Engineer: The target is an HTH arsR-type domain-containing protein from Acrocarpospora: MPRVNAAPKQSPLEKSQEAQYISIFRALSEPLRLEILSLFDDEGRCACTHLEERLPISKSTISYHIKILYEAGLINIRKEGRFYHYDLRTDVFDYFVPDLLERVRGERSTRV

The starting antibody Fv, numbered sequentially along each chain, is: VH: EVKLQESGPSLVKPSQTLSLTCSVTGDSSRGGEWSWIRQFPGNRLEYMGFVTYSGETYYNPSLKSRISITRDTSKNQYYLDLNSVTTEDTAVYYCANLKKYYWGQGTTVTVSS VL: DIELTQSPATLSVTPGNSVSISCRASQSLQVIGTIHSLFWYQQKSHESPRLLIKYALLLMSGIPSRFSGSGSGTDFTLSINSVETEDLAVYFCQQGYEHPYTFGGGTKLEIK

The predicted pose of the binder on its target:
């Protein structure tokens, strides 16, 4: 599988790491964005149409929340024709917020 | 607690197919890449390939068309087939999930006539 | 393939002394910011590898604090402060930057 490439720019310094952490926390501080993350499959992929099917919100609201996740460096965005697909940056999650994805995907899927 | 256990023959003759099974217990998680890694005499480690829960595969080009990795999701088992083996395929074979940091115990396979 | 060169191949040390093991990659392993896709393993006789350090710098839970990782780009170091007899093992670096993942040749640590 070829690597999906929509990488955000990041500073390599210790202080840039703190800013990245804050950005990630802000992105994760919203229940709807956690639910969006819970809808990614086991390979860390999610189609925009899947979100539209599963969430009781508009396409524009989905796009708003996706942009926030993307700008925090938590997902990549791929466009295949007119369809958007999203990929988790699992290395970023594992580095900054270990175990979060497992808790979010496990808890959300079992509780709903 | 997650356990990965390899099983299969410990002795295989040259030109035959080496077939191994990885049984996963203690984790119903479906994420990551379920991989086979082997360790030759002298400690060298070689990443062989993976299969995902959905059936997506990757094979190390060094093994060309000799390798096949499959799975049975109902049994939570992952399988390695390595065709046309030679004595150079003698190694300890591990199943692993490097994204979840799981390693099996390893199983020694000797290829000899 | 990304080549990983470990040095030295063998270390012999008296308990209480400190050691360093080098791993050099044939290309940068930097993913984003301080995240480098470089991992350190310990393998004791007749055991499977045990992960010590993830992403070059992060000590795994349950690993003694005398182990640490450092480095960036192409040059990485595993350090063991005050070596103990139980540290007798072979140590490997591994890159997870791109497939096929590759391993260093290993460093055998012997205790005098």
């Amino acid at each position: 599988m070829p690597r999906v490439n929509a990488a955000p720019k990041q500073s390599p310094l210790e202080k840039s790491q703190e800013a990245q952490y804050i950005s990630i926390f802000r992105a994760l501080s919203e229940p709807l964005r956690l639910e969006i993350l819970s809808l990614f499959d086991d390979e860390g992929r999610c189609a925009c149409t899947h979100l539209e099917e599963r969430l009781p919100i508009s396409k524009s609201t989905i796009s708003y929340h996706i942009k926030i996740l993307y700008e925090a460096g938590l997902i990549n965005i791929r466009k295949e024709g007119r369809f958007y697909h999203y990929d988790l940056r699992t290395d970023v999650f594992d580095y900054f917020v270990p175990d979060l994805l497992e808790r979010v995907r496990g808890e959300r899927s079992t509780r709903v | 607690e997650v356990k990965l256990q390899e099983s299969g023959p410990s002795l295989v003759k040259p030109s035959q197919t080496l077939s191994l099974t990885c049984s996963v217990t203690g984790d119903s998680s479906r994420g990551g890449e379920w991989s086979w890694i082997r360790q030759f005499p002298g400690n060298r480690l070689e990443y062989m390939g993976f299969v995902t829960y959905s059936g997506e595969t990757y094979y190390n080009p060094s093994l060309k068309s000799r390798i096949s990795i499959t799975r049975d999701t109902s049994k939570n088992q992952y399988y390695l087939d390595l065709n046309s083996v030679t004595t150079e395929d003698t190694a300890v074979y591990y199943c692993a999930n490097l994204k979840k940091y799981y390693w099996g115990q390893g199983t020694t396979v000797t290829v000899s006539s | 393939d990304i080549e990983l060169t470990q040095s030295p191949a063998t270390l012999s040390v008296t308990p209480g002394n400190s050691v360093s093991i080098s791993c050099r990659a044939s290309q940068s392993l930097q993913v984003i910011g301080t995240i480098h896709s470089l991992f350190w393993y310990q393998q004791k006789s007749h055991e499977s590898p045990r992960l010590l350090i993830k992403y070059a710098l992060l000590l795994m839970s349950g690993i003694p604090s005398r182990f640490s990782g450092s480095g960036s780009g192409t040059d990485f170091t595993l350090s063991i402060n005050s070596v103990e007899t139980e540290d007798l093992a072979v140590y490997f670096c591994q890159q997870g930057y791109e497939h096929p993942y590759t391993f260093g040749g290993g460093t055998k640590l012997e205790i005098k």

How does it sit?

Analyst: Every structure and binding effect here is computed, with nothing measured at the bench. Heavy Arg30 rests against target Asp42, heavy Thr52 and Ser54 hydrogen-bond to target Glu43, and heavy Glu56 pairs with target Arg45. Light Ile35, Tyr55 and Leu58 gather around target Tyr95, which also hydrogen-bonds to light Thr34. Target Asp94 takes hydrogen bonds from heavy Tyr101 and light Tyr55, plus a salt bridge from light Lys54.

Engineer: Does light Tyr55→Met leave binding better or worse?

Analyst: Worse, by prediction. This CDR-L2 tyrosine lies against target Asp91, Asp94 and Tyr95. Methionine lacks its ring and hydroxyl, which may matter, though the candidate cannot be placed reliably.

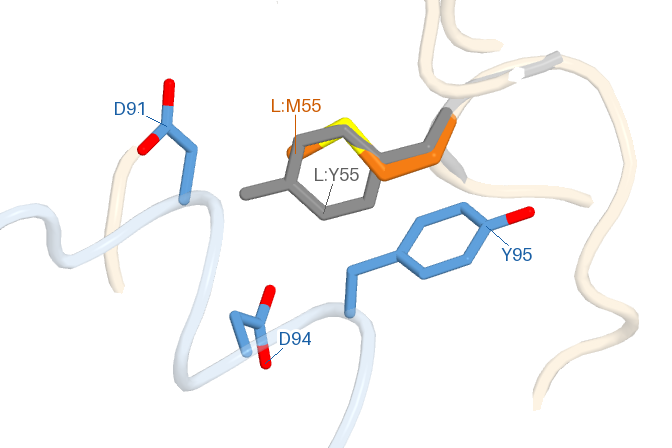
Light Tyr55→Met near target Asp91, Asp94 and Tyr95, with the old side chain gray, the new one orange and target residues blue. The close-ups each come from a single predicted structure, whose polar contacts are dashed; the text follows the consensus of the predictions, so the two can differ.

Engineer: Does light Gly33→Arg lose affinity?

Analyst: Yes, predicted affinity falls. This CDR-L1 glycine has no consistent target contact, and the candidate's placement is uncertain, so contacts don't explain the loss.

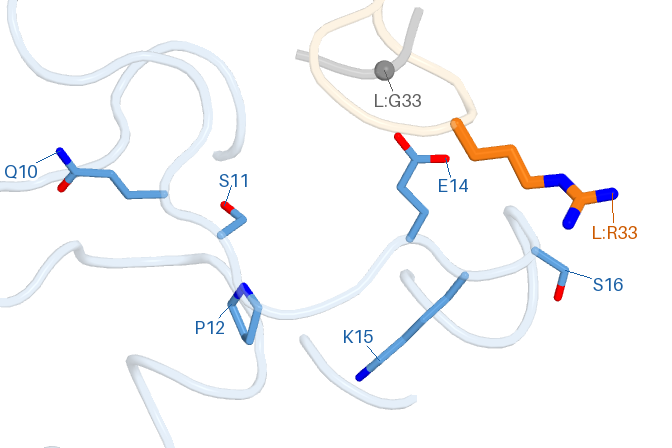
Light Gly33→Arg with target Glu14, Lys15 and Ser16.

Engineer: Would switching to heavy Glu56→Asn improve our hit?

Analyst: No, it's predicted to be a lateral move, so glutamate stays. The pose shifts, and this CDR-H2 position trades its salt bridge with target Arg45 for a hydrogen bond to target Glu43, perhaps an even exchange.

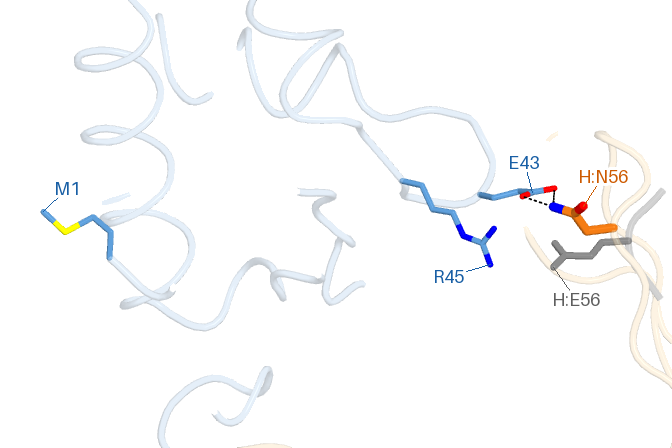
Heavy Glu56→Asn with target Glu43 and Arg45.

Engineer: How's binding affected by light Ile35→Val?

Analyst: Positively, in the prediction, and this becomes the working design. In CDR-L1, isoleucine touches target Val92, Tyr95 and Phe96; the smaller valine keeps only the aromatic pair. Light Val31 gains a backbone hydrogen bond to target Arg89, while light Thr34 loses its bond to target Tyr95. Less bulk may let the loop settle differently.

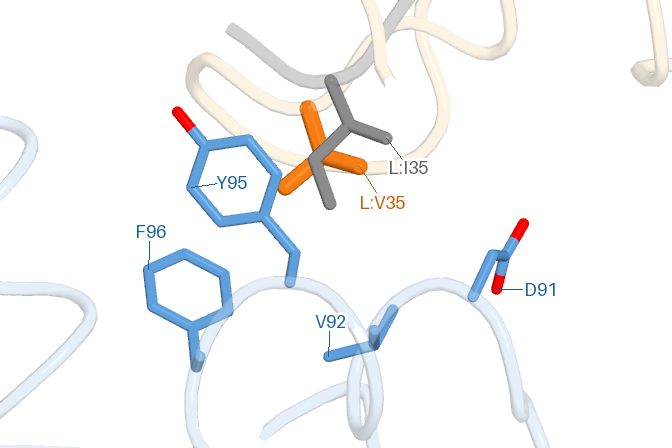
Light Ile35→Val with target Val92, Tyr95 and Phe96.

Engineer: Is the candidate with heavy Gly31→Arg/heavy Tyr53→Leu/heavy Tyr101→Asp/light Gly33→Glu stronger or weaker than the working design?

Analyst: Neither; it's modelled as equivalent and isn't kept. Where glycine only grazes target Asp42, heavy Arg31 forms salt bridges with target Asp42 and Glu102. It also bonds to the backbone of target Arg105, though close to that residue's positive charge. Heavy Asp101 loses the tyrosine's bond to target Asp94, and the other two positions remain marginal. Gains and losses may cancel.

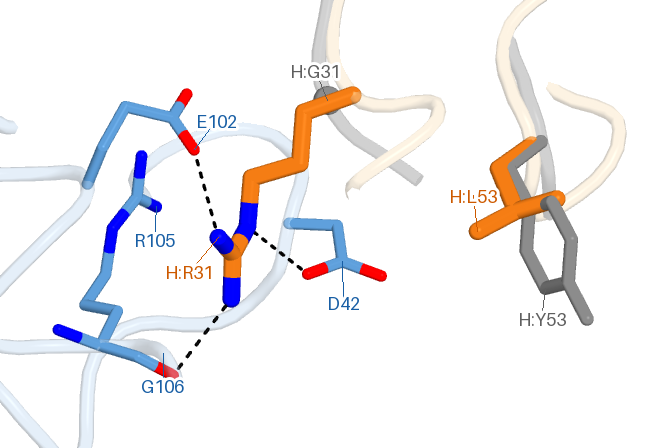
Heavy Gly31→Arg/heavy Tyr53→Leu with target Asp42, Glu102 and Arg105.

Engineer: Tell me whether heavy Arg30→Gln binds better or worse.

Analyst: Worse, as computed. In the working design this CDR-H1 arginine only brushes target Asp42, as does glutamine. Losing positive charge near an acidic loop could be the cost, even though light Thr34 regains its bond to target Tyr95.

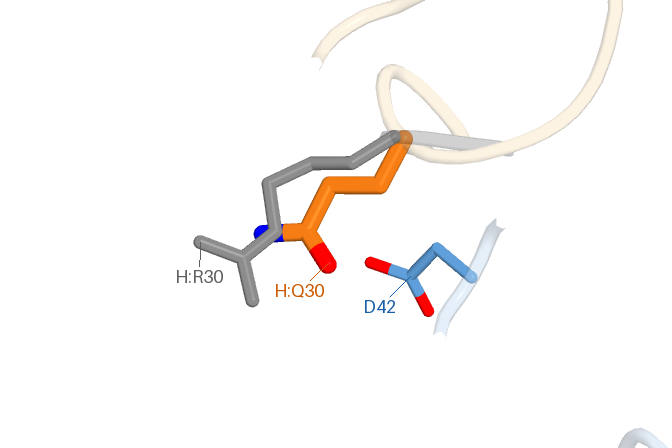
Heavy Arg30→Gln with target Asp42.

Engineer: Does heavy Tyr53→His cost affinity?

Analyst: No, predicted affinity is preserved. Either ring in this CDR-H2 position just skims target Glu43. Light Thr34 again recovers its bond to target Tyr95 without evident benefit, and heavy Tyr53 stays.

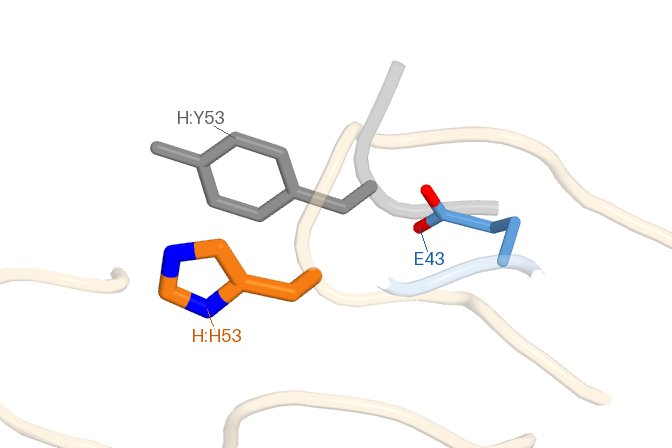
Heavy Tyr53→His with target Glu43.

Engineer: Would light Lys54→Leu improve on the working design?

Analyst: No, it's a large predicted setback. Leucine cannot make this framework lysine's salt bridge to target Asp94. With no dependable pose, it's unclear whether the cause is the missing bridge or a greasy side chain in polar surroundings.

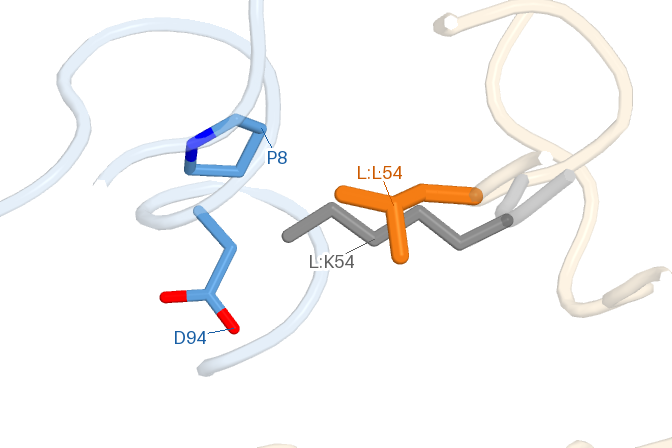
Light Lys54→Leu with target Pro8 and Asp94.

Engineer: What does light Leu58→Ile do to binding?

Analyst: It's expected to weaken it greatly. Leucine in CDR-L2 leans on target Tyr95, whereas the isoleucine candidate finds no trustworthy placement. The two are the same size, so branching next to the backbone may be the problem.

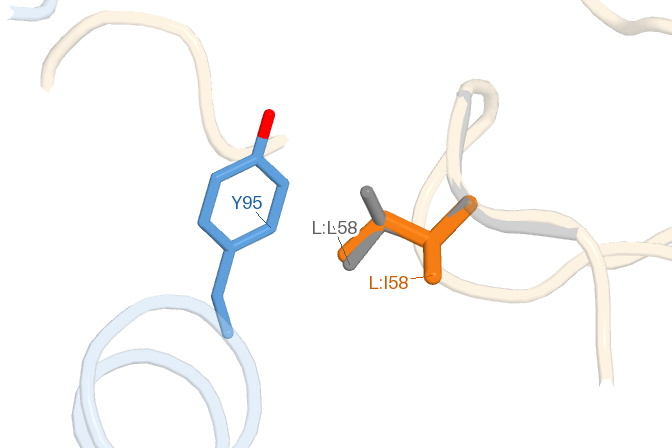
Light Leu58→Ile with target Tyr95.

Engineer: Which describes heavy Thr52→Asn, a stronger binder or a weaker one?

Analyst: A stronger one, by prediction, and it's carried forward. Asparagine still rests against target Glu43 but loses threonine's hydrogen bond to it. The shifted pose brings light Thr34 against target Gln17, which may help; the local contacts alone don't explain the gain.

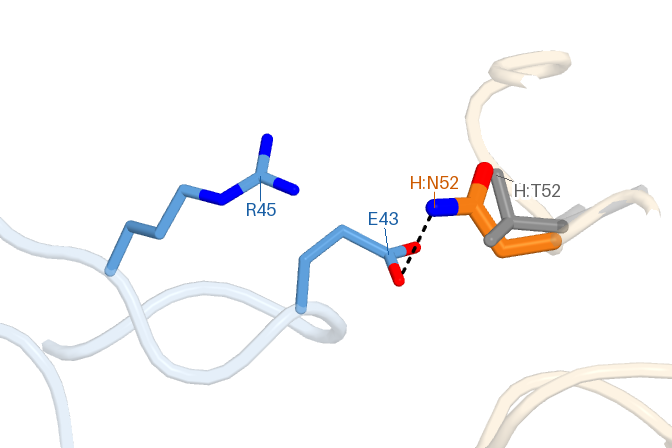
Heavy Thr52→Asn with target Glu43 and Arg45.

Engineer: Is binding better or worse with light Leu58→Arg?

Analyst: Better, as modelled, so arginine joins the working design. It keeps leucine's contact with target Tyr95 and adds hydrogen bonds to that residue's backbone and to target Tyr21. Its long stem plausibly supplies the packing while its tip reaches polar partners. Light Ile32 now meets target Gln20, while light Thr34 loses contacts with target Gln17 and Gln20. Light Lys54 also loses its bridge to target Asp94, so that bridge appears dispensable here.

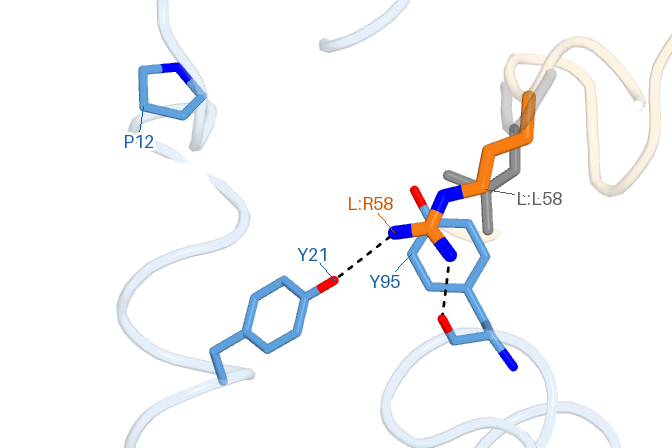
Light Leu58→Arg with target Pro12, Tyr21 and Tyr95.

Engineer: Is affinity lost with light Gln30→Thr?

Analyst: Yes, computed affinity drops. Neither residue steadily touches the target, so the effect may come through the shape of CDR-L1. Light Ile32 leaves target Gln20, although light Thr34 returns to target Gln17 and light Lys54 to target Asp94.

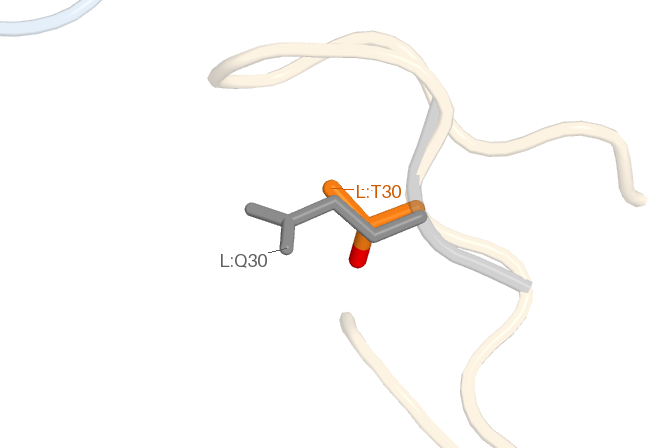
Light Gln30→Thr, with no target residue near enough to draw.

Engineer: Would adopting light Val31→Leu improve our hit?

Analyst: No, it's a sideways step in the prediction, and valine stays. The backbone bond to target Arg89 persists, leucine reaches target Asp91, and light Ile32 meets target Phe96, but this extra packing brings no clear advantage.

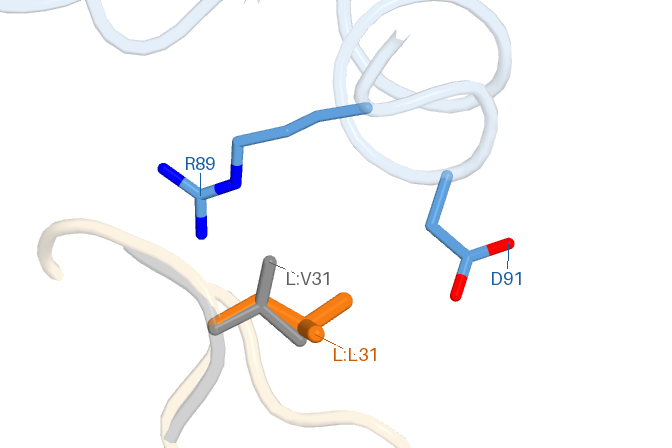
Light Val31→Leu with target Arg89 and Asp91.

Engineer: How's binding affected by light Val31→Leu/light Met60→Glu/light Gly96→Ser/light Tyr97→Leu?

Analyst: Positively, by prediction, and all four are kept. Light Leu31 retains the bond to target Arg89 and adds packing against target Asp91 and Val92. Light Ser96 newly grazes target Asp91, while light positions 60 and 97 have no lasting contact before or after. Light Ile32 gains target Phe96, and light Tyr55 stops packing against target Asp91. Light Val31→Leu alone is neutral, so no single change can take the credit.

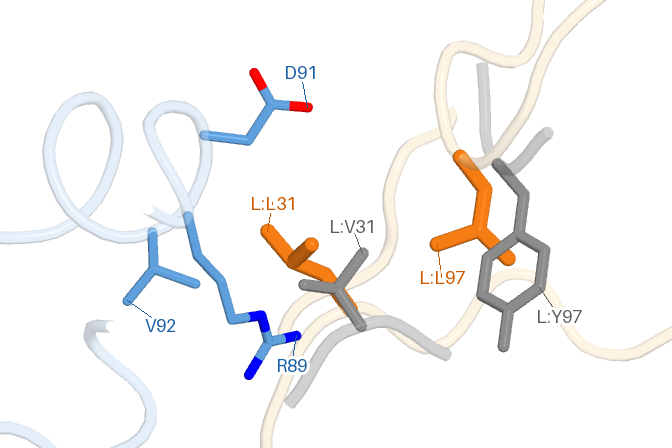
Light Val31→Leu/light Tyr97→Leu with target Arg89, Asp91 and Val92.

Engineer: Does light Leu31→Ile make a stronger binder or a weaker one?

Analyst: Neither; predicted binding is equivalent, so leucine stays. Isoleucine holds target Arg89 and Asp91 but drops Val92. Heavy Lys99 loses a salt bridge to target Asp91, and light Ile32 leaves target Gly73 and Val92. The contacts don't explain why these losses are tolerated.

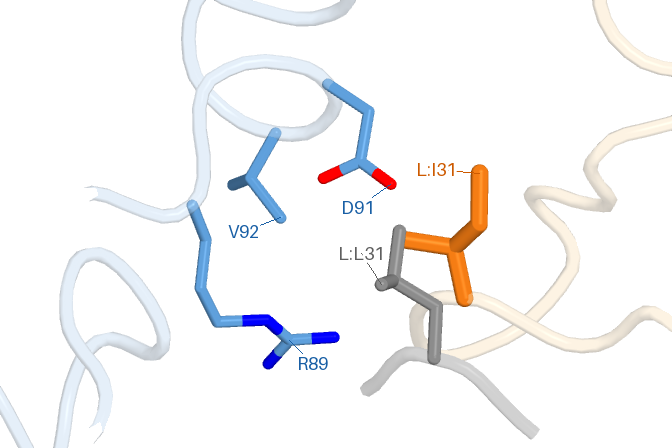
Light Leu31→Ile with target Arg89, Asp91 and Val92.

Engineer: Which design comes out best overall?

Analyst: The one carrying heavy Thr52→Asn and, on the light chain, Val31→Leu/Ile35→Val/Leu58→Arg/Met60→Glu/Gly96→Ser/Tyr97→Leu. It's predicted to bind far better than the start, with moderate confidence in the interface. Its sequence is: VH: EVKLQESGPSLVKPSQTLSLTCSVTGDSSRGGEWSWIRQFPGNRLEYMGFVNYSGETYYNPSLKSRISITRDTSKNQYYLDLNSVTTEDTAVYYCANLKKYYWGQGTTVTVSS VL: DIELTQSPATLSVTPGNSVSISCRASQSLQLIGTVHSLFWYQQKSHESPRLLIKYALRLESGIPSRFSGSGSGTDFTLSINSVETEDLAVYFCQQSLEHPYTFGGGTKLEIK

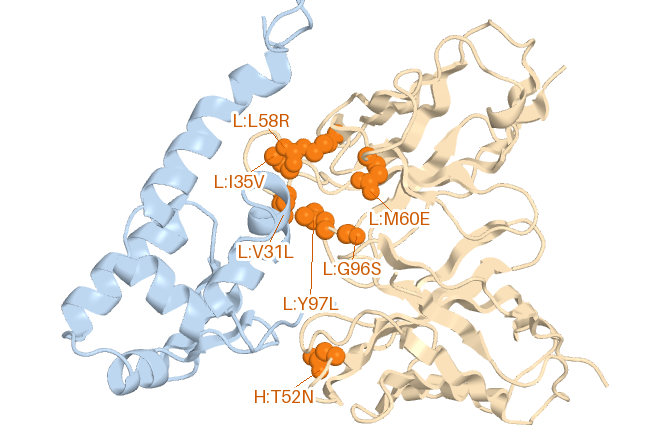
The whole final complex, with the target pale blue, the binder pale orange and side chains that differ from the start as orange spheres.

Engineer: What does this target want from a binder?

Analyst: The predictions favor hydrophobic cover over target Val92, Tyr95 and Phe96, supplied by light Leu31, Ile32 and a compact Val35. Beside that patch they favor side chains that both pack and hydrogen-bond: light Tyr55 toward target Asp94 and Tyr95, and light Arg58 toward target Tyr21 and Tyr95. The heavy chain supplies polar partners, with heavy Asn52 and Ser54 at target Glu43, heavy Lys99 at target Asp91, and heavy Tyr101 at target Asp94. Heavy position 56 accepts glutamate or asparagine.

They disfavor light Leu54 and Ile58 most strongly, and also light Met55, Arg33 and Thr30 and heavy Gln30. Several of these positions scarcely reach the target, so a lack of contact doesn't make a residue safe to change.